# Redesigning an antibody against flavodoxin

The target is a Bacillota flavodoxin: MSKSLIVYFSHNKENYFSGNIVNLEKGNVQVIAETLSTMIDADIYQIKEVDAYPFDYHECTKRASDELKNNARPQILDPLESIDEYDTIYLGYPNWWSTMPTIVMTFLESYDFTNKHIYPICSHEGSGMGRSESDLKKLCPNSILHKGLSIHGSHVDGCRQQLERGLGEK

The starting antibody Fv, numbered sequentially along each chain: VH: QVQLVQSGAEVKKPGASVKVSCKASGYTFTYYAINWVRQAPGQGLEWMGDIIPDLGITQYDKKFQGRVTMTRDTSISTAYMELSRLRSDDTAVYYCARNYAEIPYSSRMDVWGQGTTVTVSS VL: DIQMTQSPSFLSASVGDRVTITCRASQGIYDELAWYQQKPEKAPKRLIYAADILQSGVPSRFSGSGSGTEFTLTISSLQPEDFATYYCQQYYNLPLTFGQGTKLEIK

Co-folded model of the target and the binder:
């Protein structure tokens, strides 16, 4: 029996959302991941940072850029001990600076993804997947990387239909 | 005051290259991506691509892939767009424009340069 | 690519008139639509984003509406400074695309 894991990083607090900087009580990737968990039989795990990202949008933007520039691997709070039992990973993340946040790279470098299926799911506000699929192939070269699904964050309330379509088209 | 100031007009022959500069002031250059947009005479606007100044990472419209190179010099807060193998239909005004938001990454242009006219004629 | 089609391409009107410009997207873009005004030999100026949100400093005679595939820019009472070319632009997906423009001239 194959076993699936939904892994995601989500940023609430100040985000760009449909033309504005707004405070999100629940981040868009969290909405996507929770919706997906009602559709498939999978365990769910949220990547959380030890060193909290700033509430202020511009401070968070700067830290995200610095982390990419410096090739940072931010520490994950309460990391999973193993992913060996999972054949399939649904990986959820926001498009930050045209790729995944570096804390997602921390997760990807912490485990062996050899022969595991990876389904990237990226929230964005008009830039799609960016470079995240290319970065994922570099980080997990021995995985079976599937075509990513981009979901517009401002419209996550309707994401079930997008998930159904994207998963069917694998 | 947030401002993007572009280099002056250029006249080129077919087959040449042009490099347009875009100098930013009044804000932290590395906090925002820069878009490049062109407009041919009597025509609409056409997005060419963008660059992330802190990282040097670019995305190009497939129409320009292979002919366009976007670069920057963060020490002088300046972005560059170079278009090679010019044709007469590359005659246009070229604009740089600042991207409003980076988390999540968006392509909302909030501040524009004044434009640079590039004329390609034999 | 998402194609943006404006109507009309050309509009002649008088000071004080109410004008309406429409924009159609080739696929659903929710409210990820901006309106720009461009005067001759100037860079475009953004008037409206998210289909109906007025940019700071833009006069209240400008308004936007619509979602999905159909969008409208309305100028309730034309002023002399409003004669310009107007563009819609989607920012839902790359590549960013603009409508072909609507030139608004004095009658």
């Amino acid at each position: 029996m194959s076993k699936s894991l939904i892994v995601y990083f989500s940023h609430n607090k100040e985000n760009y959302f449909s033309g504005n900087i707004v405070n999100l009580e629940k981040g868009n990737v969290q909405v996507i991941a929770e919706t997906l968990s009602t559709m498939i039989d999978a365990d769910i795990y949220q990547i959380k940072e030890v060193d909290a990202y700033p509430f202020d949008y511009h401070e968070c933007t700067k830290r995200a850029s610095d982390e990419l520039k410096n090739n940072a691997r931010p520490q994950i709070l309460d990391p999973l001990e193993s992913i060996d039992e999972y054949d399939t990973i649904y990986l959820g993340y926001p498009n930050w600076w045209s790729t995944m946040p570096t804390i997602v790279m921390t997760f990807l470098e912490s485990y062996d993804f050899t022969n595991k299926h990876i389904y990237p799911i990226c929230s964005h506000e008009g830039s799609g997947m960016g470079r995240s699929e290319s970065d994922l192939k570099k980080l997990c070269p021995n995985s079976i990387l599937h075509k990513g699904l981009s979901i517009h964050g401002s419209h996550v309330d309707g994401c079930r239909q997008q998930l159904e379509r994207g998963l069917g088209e694998k | 005051q947030v401002q993007l100031v572009q280099s002056g007009a250029e006249v080129k022959k077919p087959g040449a290259s042009v490099k347009v500069s875009c100098k930013a002031s009044g804000y932290t250059f590395t906090y925002y991506a820069i878009n490049w947009v062109r407009q041919a005479p009597g025509q609409g606007l056409e997005w060419m691509g963008d660059i992330i100044p802190d990282l040097g990472i670019t995305q190009y419209d497939k129409k320009f892939q292979g002919r366009v190179t976007m670069t920057r010099d963060t020490s002088i807060s300046t972005a560059y767009m170079e278009l090679s193998r010019l044709r007469s239909d590359d005659t246009a005004v070229y604009y740089c424009a600042r991207n409003y938001a980076e988390i999540p990454y968006s392509s909302r242009m909030d501040v524009w340069g004044q434009g640079t006219t590039v004329t390609v004629s034999s | 690519d998402i194609q943006m089609t404006q109507s009309p391409s050309f509009l002649s009107a008088s000071v004080g008139d109410r004008v309406t410009i429409t924009c159609r997207a080739s696929q659903g873009i929710y409210d990820e639509l901006a309106w720009y005004q461009q005067k001759p030999e100037k860079a475009p100026k953004r008037l409206i984003y998210a289909a109906d949100i007025l940019q700071s400093g833009v006069p209240s005679r400008f308004s936007g509406s619509g979602s999905g595939t159909e969008f409208t820019l309305t100028i309730s009472s034309l002023q002399p400074e409003d004669f310009a070319t107007y563009y819609c632009q989607q920012y839902y997906n790359l590549p960013l695309t603009f409508g072909q423009g609507t030139k608004l001239e004095i009658k």

Every structure and binding outcome here is a prediction from a modeled interface, not a measurement.

## Heavy-chain S106F, light-chain Y91F/L94V

Which way do these swaps shift affinity from the parent, here the starting design? Sharply downward, by prediction. Heavy-chain S106 rests against target Y16 and light-chain L94 against target S127, while light-chain Y91 is peripheral. Phenylalanine may crowd Y16, but the mutant has no reliable pose to check.

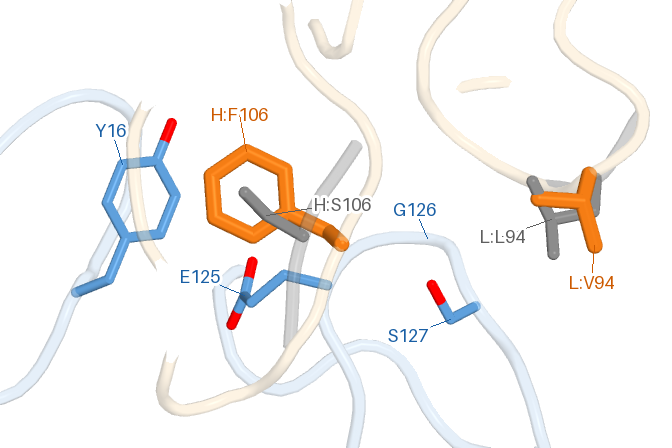
Heavy-chain S106F and light-chain L94V near target Y16 and S127, with old side chains gray, new ones orange and target residues blue. The close-ups each come from a single predicted structure, whose polar contacts are dashed; only those that persist from model to model count as bonds in the text.

## Heavy-chain D54L/R108N, light-chain L94R

Is this mutant a worse binder than the parent? Yes, it is predicted to bind far worse. Heavy-chain D54 forms a salt bridge with target K69, and heavy-chain R108 hydrogen-bonds to the target G19 backbone. Both side chains go, a charge replaces the leucine beside target S127, and no convincing complex emerges.

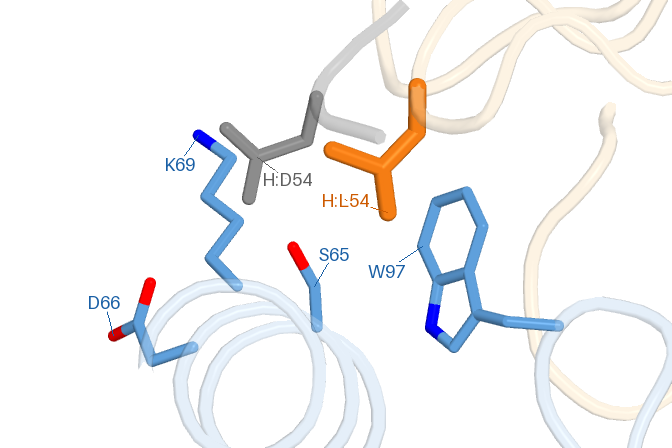
Heavy-chain D54L beside target S65, D66, K69 and W97.

## Heavy-chain Y105K, light-chain Y91D

Does this pair improve binding, or is it a liability? It is a large predicted liability. Heavy-chain Y105, in CDR-H3, lies against target W97 and S127. Charges are costly to bury, which may explain why replacing these tyrosines leaves the binding mode uncertain.

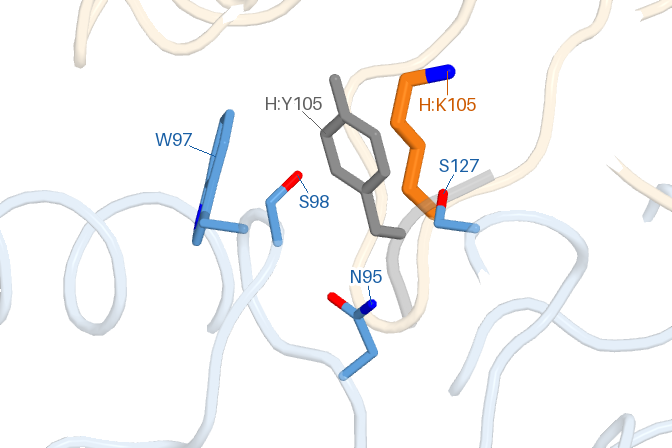
Heavy-chain Y105K with target N95, W97 and S127.

## Heavy-chain I103P, light-chain Y30G

What are these swaps likely to do to binding? They are expected to diminish it greatly. Heavy-chain I103 nestles among target Y57, C60, T61 and W96, with backbone hydrogen bonds to Y16 and Y57. Proline may distort that backbone, while light-chain Y30G removes a ring touching target H155. The mutant cannot be placed confidently.

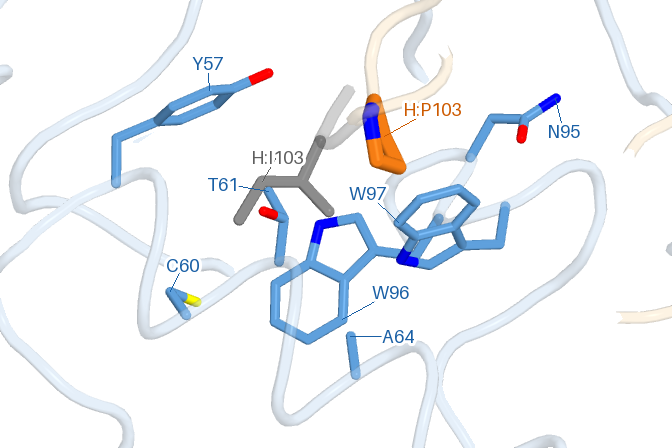
Heavy-chain I103P among target Y57, C60, T61 and W96.

## Heavy-chain P104Q, light-chain Y30G/N93S

In which direction does affinity move? Predicted affinity drops. Heavy-chain P104 fits against target Y16, H124 and E125; glutamine instead hydrogen-bonds to N15 and, through its backbone, E125. Light-chain G30 only grazes target H155, and light-chain position 93 stays marginal. The new bonds apparently do not repay the lost packing.

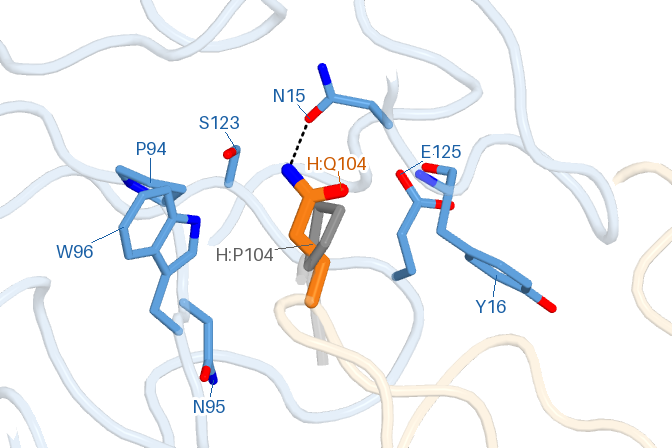
Heavy-chain P104Q near target N15, Y16 and E125.

## Heavy-chain I52Y/L55T

Is binding worse after I52Y/L55T? Yes, much worse in the model. These CDR-H2 residues provide nonpolar contact, I52 with target W97 and L55 with target L68 and K69. Tyrosine may be too bulky or threonine too short, though no dependable pose shows which.

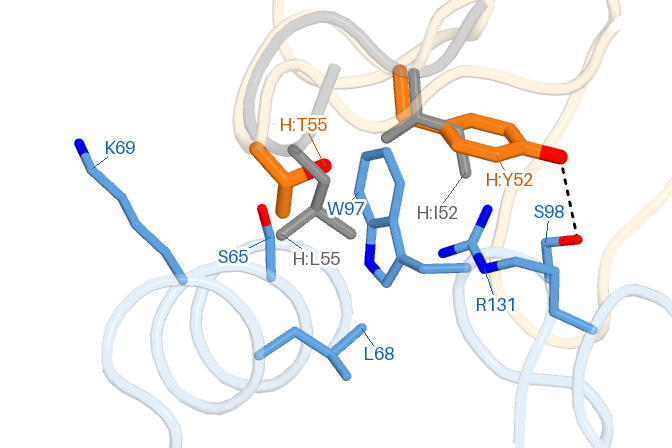
Heavy-chain I52Y/L55T with target L68, K69 and W97.

## Heavy-chain P104K, light-chain Y30G

Is this combination a help or a liability? A severe liability, by prediction. A flexible, charged lysine replaces the compact proline beside target H124, and the ring against target H155 is again removed. Either could explain why the model finds no settled fit.

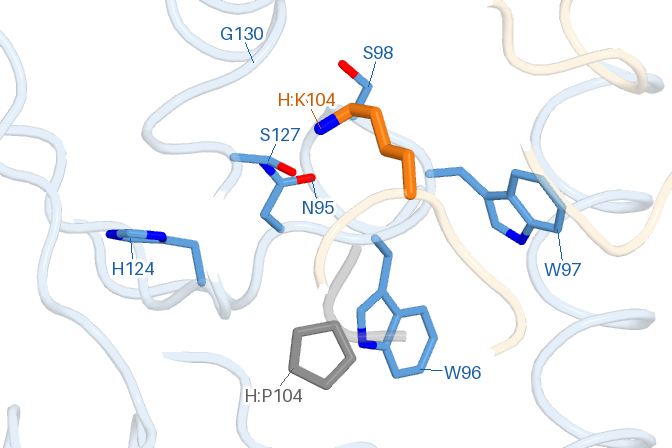
Heavy-chain P104K laid onto the parent's pose, near target N95, W96 and H124.

## Heavy-chain L55I/Y100A/I103V

What is L55I/Y100A/I103V likely to do? Computed binding falls steeply. Y100A removes a ring from target Y16, I103V shortens the side chain reaching target C60 and W96, and L55I changes the branching beside target L68. Lost nonpolar contact is plausible, but the pose is unresolved.

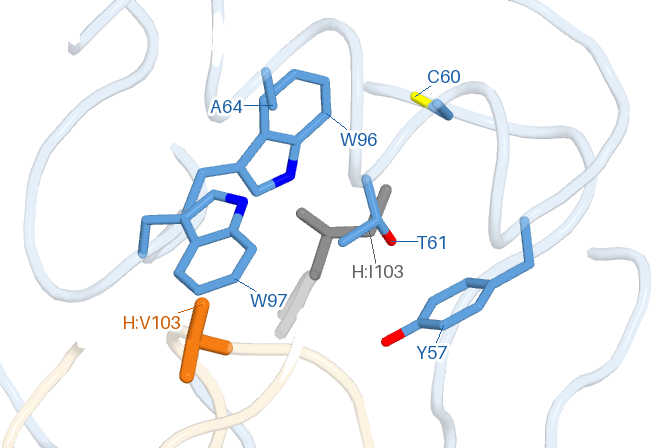
Heavy-chain I103V overlaid on the parent's pose, among target Y57, C60 and W96.

## Heavy-chain D54I/E102T/I103M

Which way does D54I/E102T/I103M shift affinity? Upward; predicted affinity rises, and this mutant becomes the parent. Heavy-chain M103 keeps isoleucine's packing partners and also reaches target A64 and W97, although the backbone bond to Y16 goes. The longer, flexible methionine may fill this pocket better.

Heavy-chain T102 preserves the backbone bonds to target Y57 and W97. Heavy-chain I54 gives up a hydrogen bond to target S65 and the K69 salt bridge, but removes a negative charge near D66 and rests against K69 and W97. No swap can take sole credit.

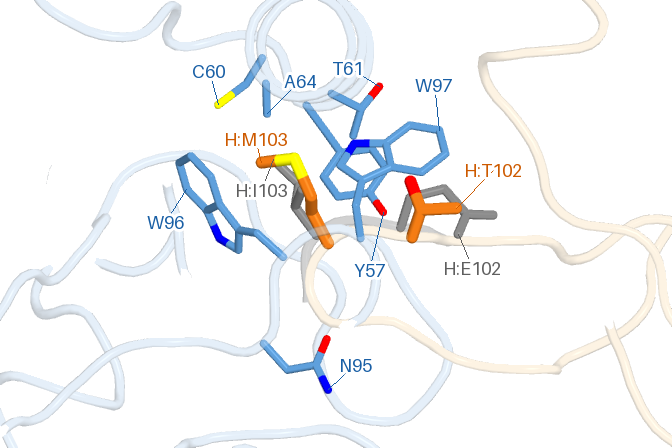
Heavy-chain E102T/I103M with target Y57, A64, W96 and W97.

## Heavy-chain Y32R/R108T, light-chain Y49H

Does this mutant bind worse than the new parent? Yes, modeled binding is weaker. Heavy-chain T108 loses arginine's hold on the target G19 backbone, while heavy-chain position 32 stays peripheral. Light-chain H49 gains a bond to G19, but heavy-chain M103 loses target A64 and W97, which may contribute to the decline.

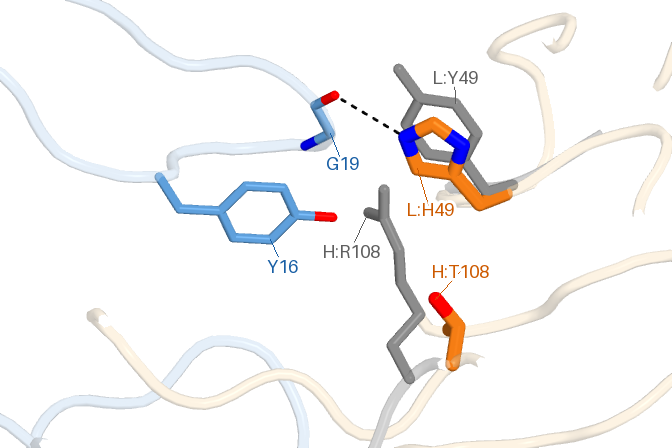
Light-chain Y49H and heavy-chain R108T near target Y16 and G19, with the parent laid onto the new pose.

## Heavy-chain Y31D/T102H/R108A

Does Y31D/T102H/R108A help or hurt? It is predicted to hurt badly. Heavy-chain Y31 hydrogen-bonds to target D66, which could repel an aspartate. Histidine may crowd target W97, and alanine cannot reproduce arginine's bond to target G19. Without a trustworthy pose, these remain inferences.

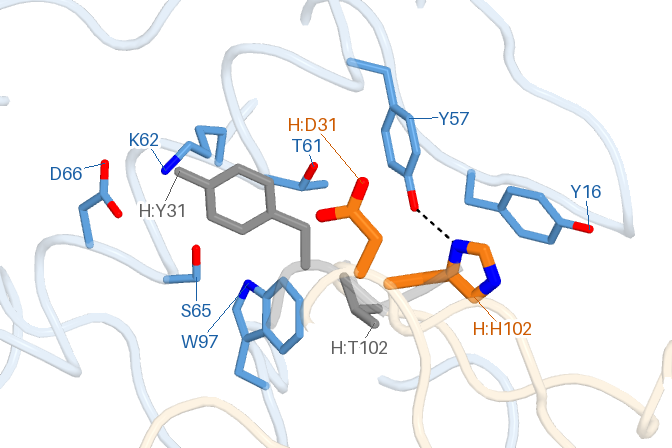
Heavy-chain Y31D/T102H near target Y57, K62, D66 and W97.

## Heavy-chain I54L/P104D

What should I54L/P104D do to binding? The model has it weakening greatly. Heavy-chain L54 keeps target W97 but loses K69. Heavy-chain D104 gains hydrogen bonds to target Y57 and E125, yet stops packing against Y16 and H124. Placing an acid beside E125 is probably also costly.

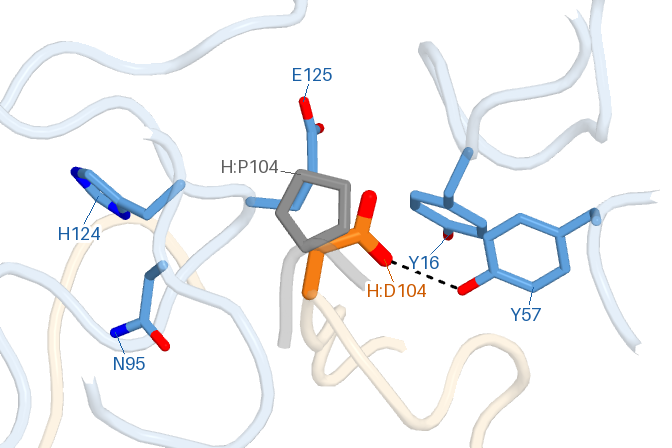
Heavy-chain P104D among target Y16, Y57, H124 and E125.

## Heavy-chain Y32W/T102K, light-chain Y30H

Where do these swaps take affinity? Far downward, by prediction. Lysine brings length and charge to the snug site beside target W97, tryptophan enlarges a marginal contact near target H58, and histidine replaces the tyrosine against target H155. The complex is too uncertain to separate their effects.

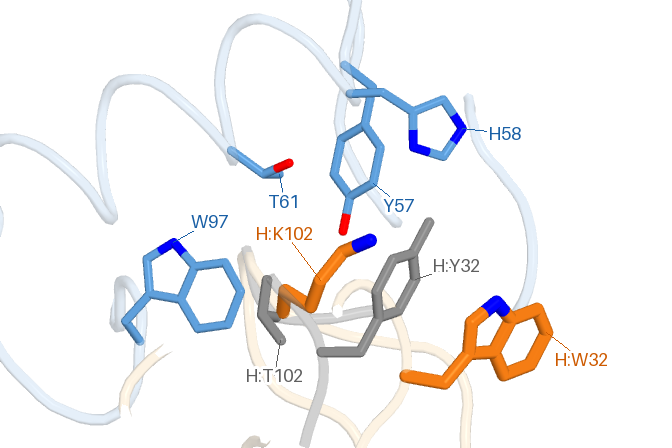
Heavy-chain Y32W/T102K with target Y57, H58 and W97.

## Heavy-chain I54L/M103P

Is the antibody worse off after I54L/M103P? Yes, expected binding is far weaker. Proline cannot match methionine's reach toward target A64 and W96, and may bend CDR-H3. Leucine also reshapes the side chain beside target K69, and no credible pose results.

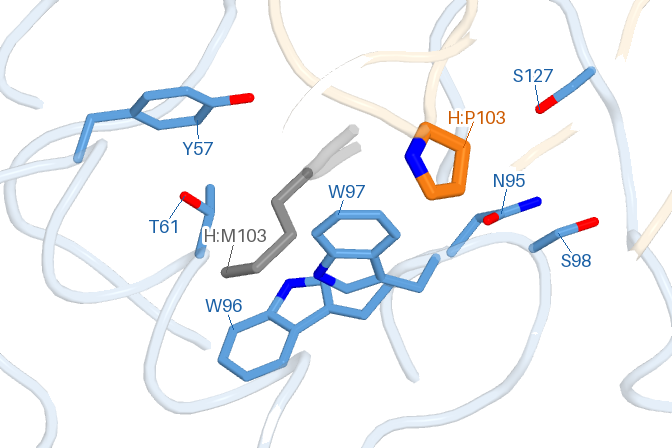
Heavy-chain M103P placed on the parent's pose, near target Y57, W96 and W97.

## Heavy-chain A101G/T102E/M103I

Is A101G/T102E/M103I an improvement or a liability? A large liability in the model. Two starting residues return: heavy-chain E102 regains target T61, while heavy-chain I103 loses target A64 and W97. This fits a preference for threonine and methionine, but glycine also weakens contact with target Y16 and may loosen the loop.

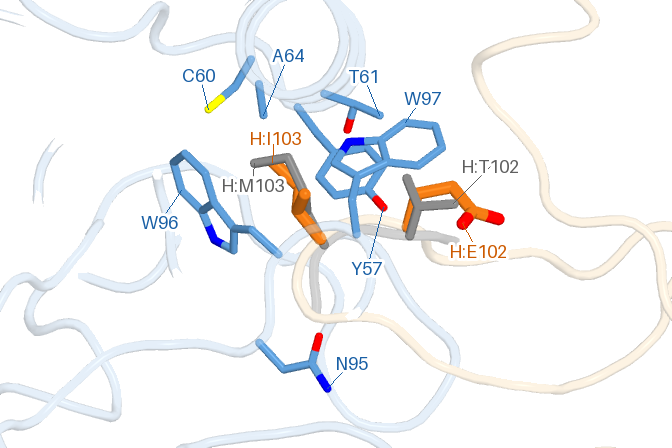
Heavy-chain T102E/M103I among target T61, A64 and W97.

## Heavy-chain Y32F/I57L/Y105I

What is the likely effect of Y32F/I57L/Y105I? Predicted binding diminishes sharply. Heavy-chain I105 loses the backbone bonds to target N95 and S127, heavy-chain L57 merely brushes target R131, and heavy-chain F32 makes no lasting contact. Several loosened contacts may add up.

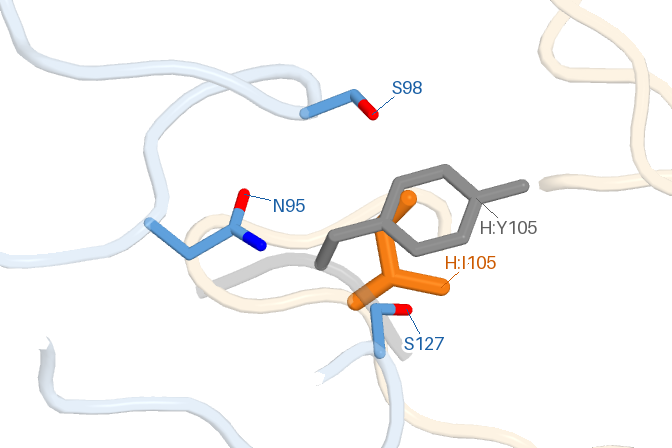
Heavy-chain Y105I beside target N95, S98 and S127.

## Heavy-chain Y105L/S106V

Which way does Y105L/S106V move affinity? Upward by prediction, and both swaps are kept. Heavy-chain V106 gives up serine's hydrogen bond to target Y16 but touches both Y16 and E125. Heavy-chain L105 loses the backbone bonds to target N95 and S127, so these appear dispensable. Valine's packing may help, as may new contacts from heavy-chain L55 to target K69 and W97, but the contacts do not fully explain the gain.

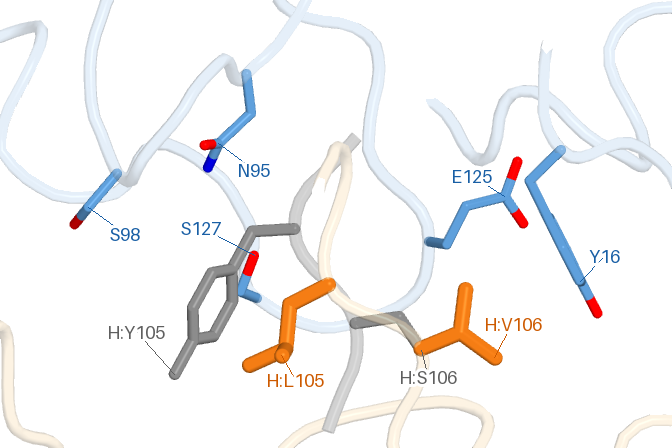
Heavy-chain Y105L/S106V near target Y16, E125 and S127.

## What this flavodoxin wants from a binder

The best design carries heavy-chain D54I/E102T/I103M/Y105L/S106V and is predicted to bind far better than the start, with moderate confidence in its interface: VH: QVQLVQSGAEVKKPGASVKVSCKASGYTFTYYAINWVRQAPGQGLEWMGDIIPILGITQYDKKFQGRVTMTRDTSISTAYMELSRLRSDDTAVYYCARNYATMPLVSRMDVWGQGTTVTVSS VL: DIQMTQSPSFLSASVGDRVTITCRASQGIYDELAWYQQKPEKAPKRLIYAADILQSGVPSRFSGSGSGTEFTLTISSLQPEDFATYYCQQYYNLPLTFGQGTKLEIK

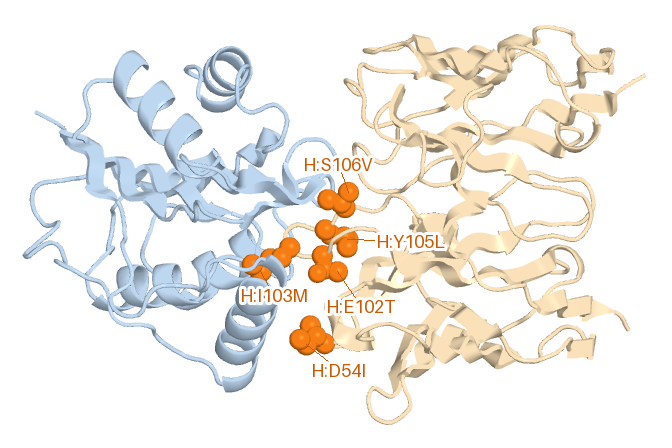
The final complex, with the target pale blue, the binder pale orange and changed side chains as orange spheres.

The predictions favor a closely fitting, largely nonpolar CDR-H3. On the heavy chain, that means threonine at 102 against target W97, methionine at 103 reaching target A64 and W96, and backbone bonds from both to target Y57. Proline at 104, leucine at 105 and valine at 106 suit the neighboring surface around target E125.

Aliphatic heavy-chain residues at 52, 54, 55 and 57 surround target W97. Heavy-chain Y100 and A101 cover target Y16, heavy-chain R108 bonds to target G19, and light-chain Y30 and Y92 meet target H155 and H152.

The predictions disfavor proline or valine at heavy-chain 103, polar replacements at 104, histidine or lysine at 102, and removing heavy-chain R108 or light-chain Y30. Because every mutant combines swaps, each of these preferences is an inference.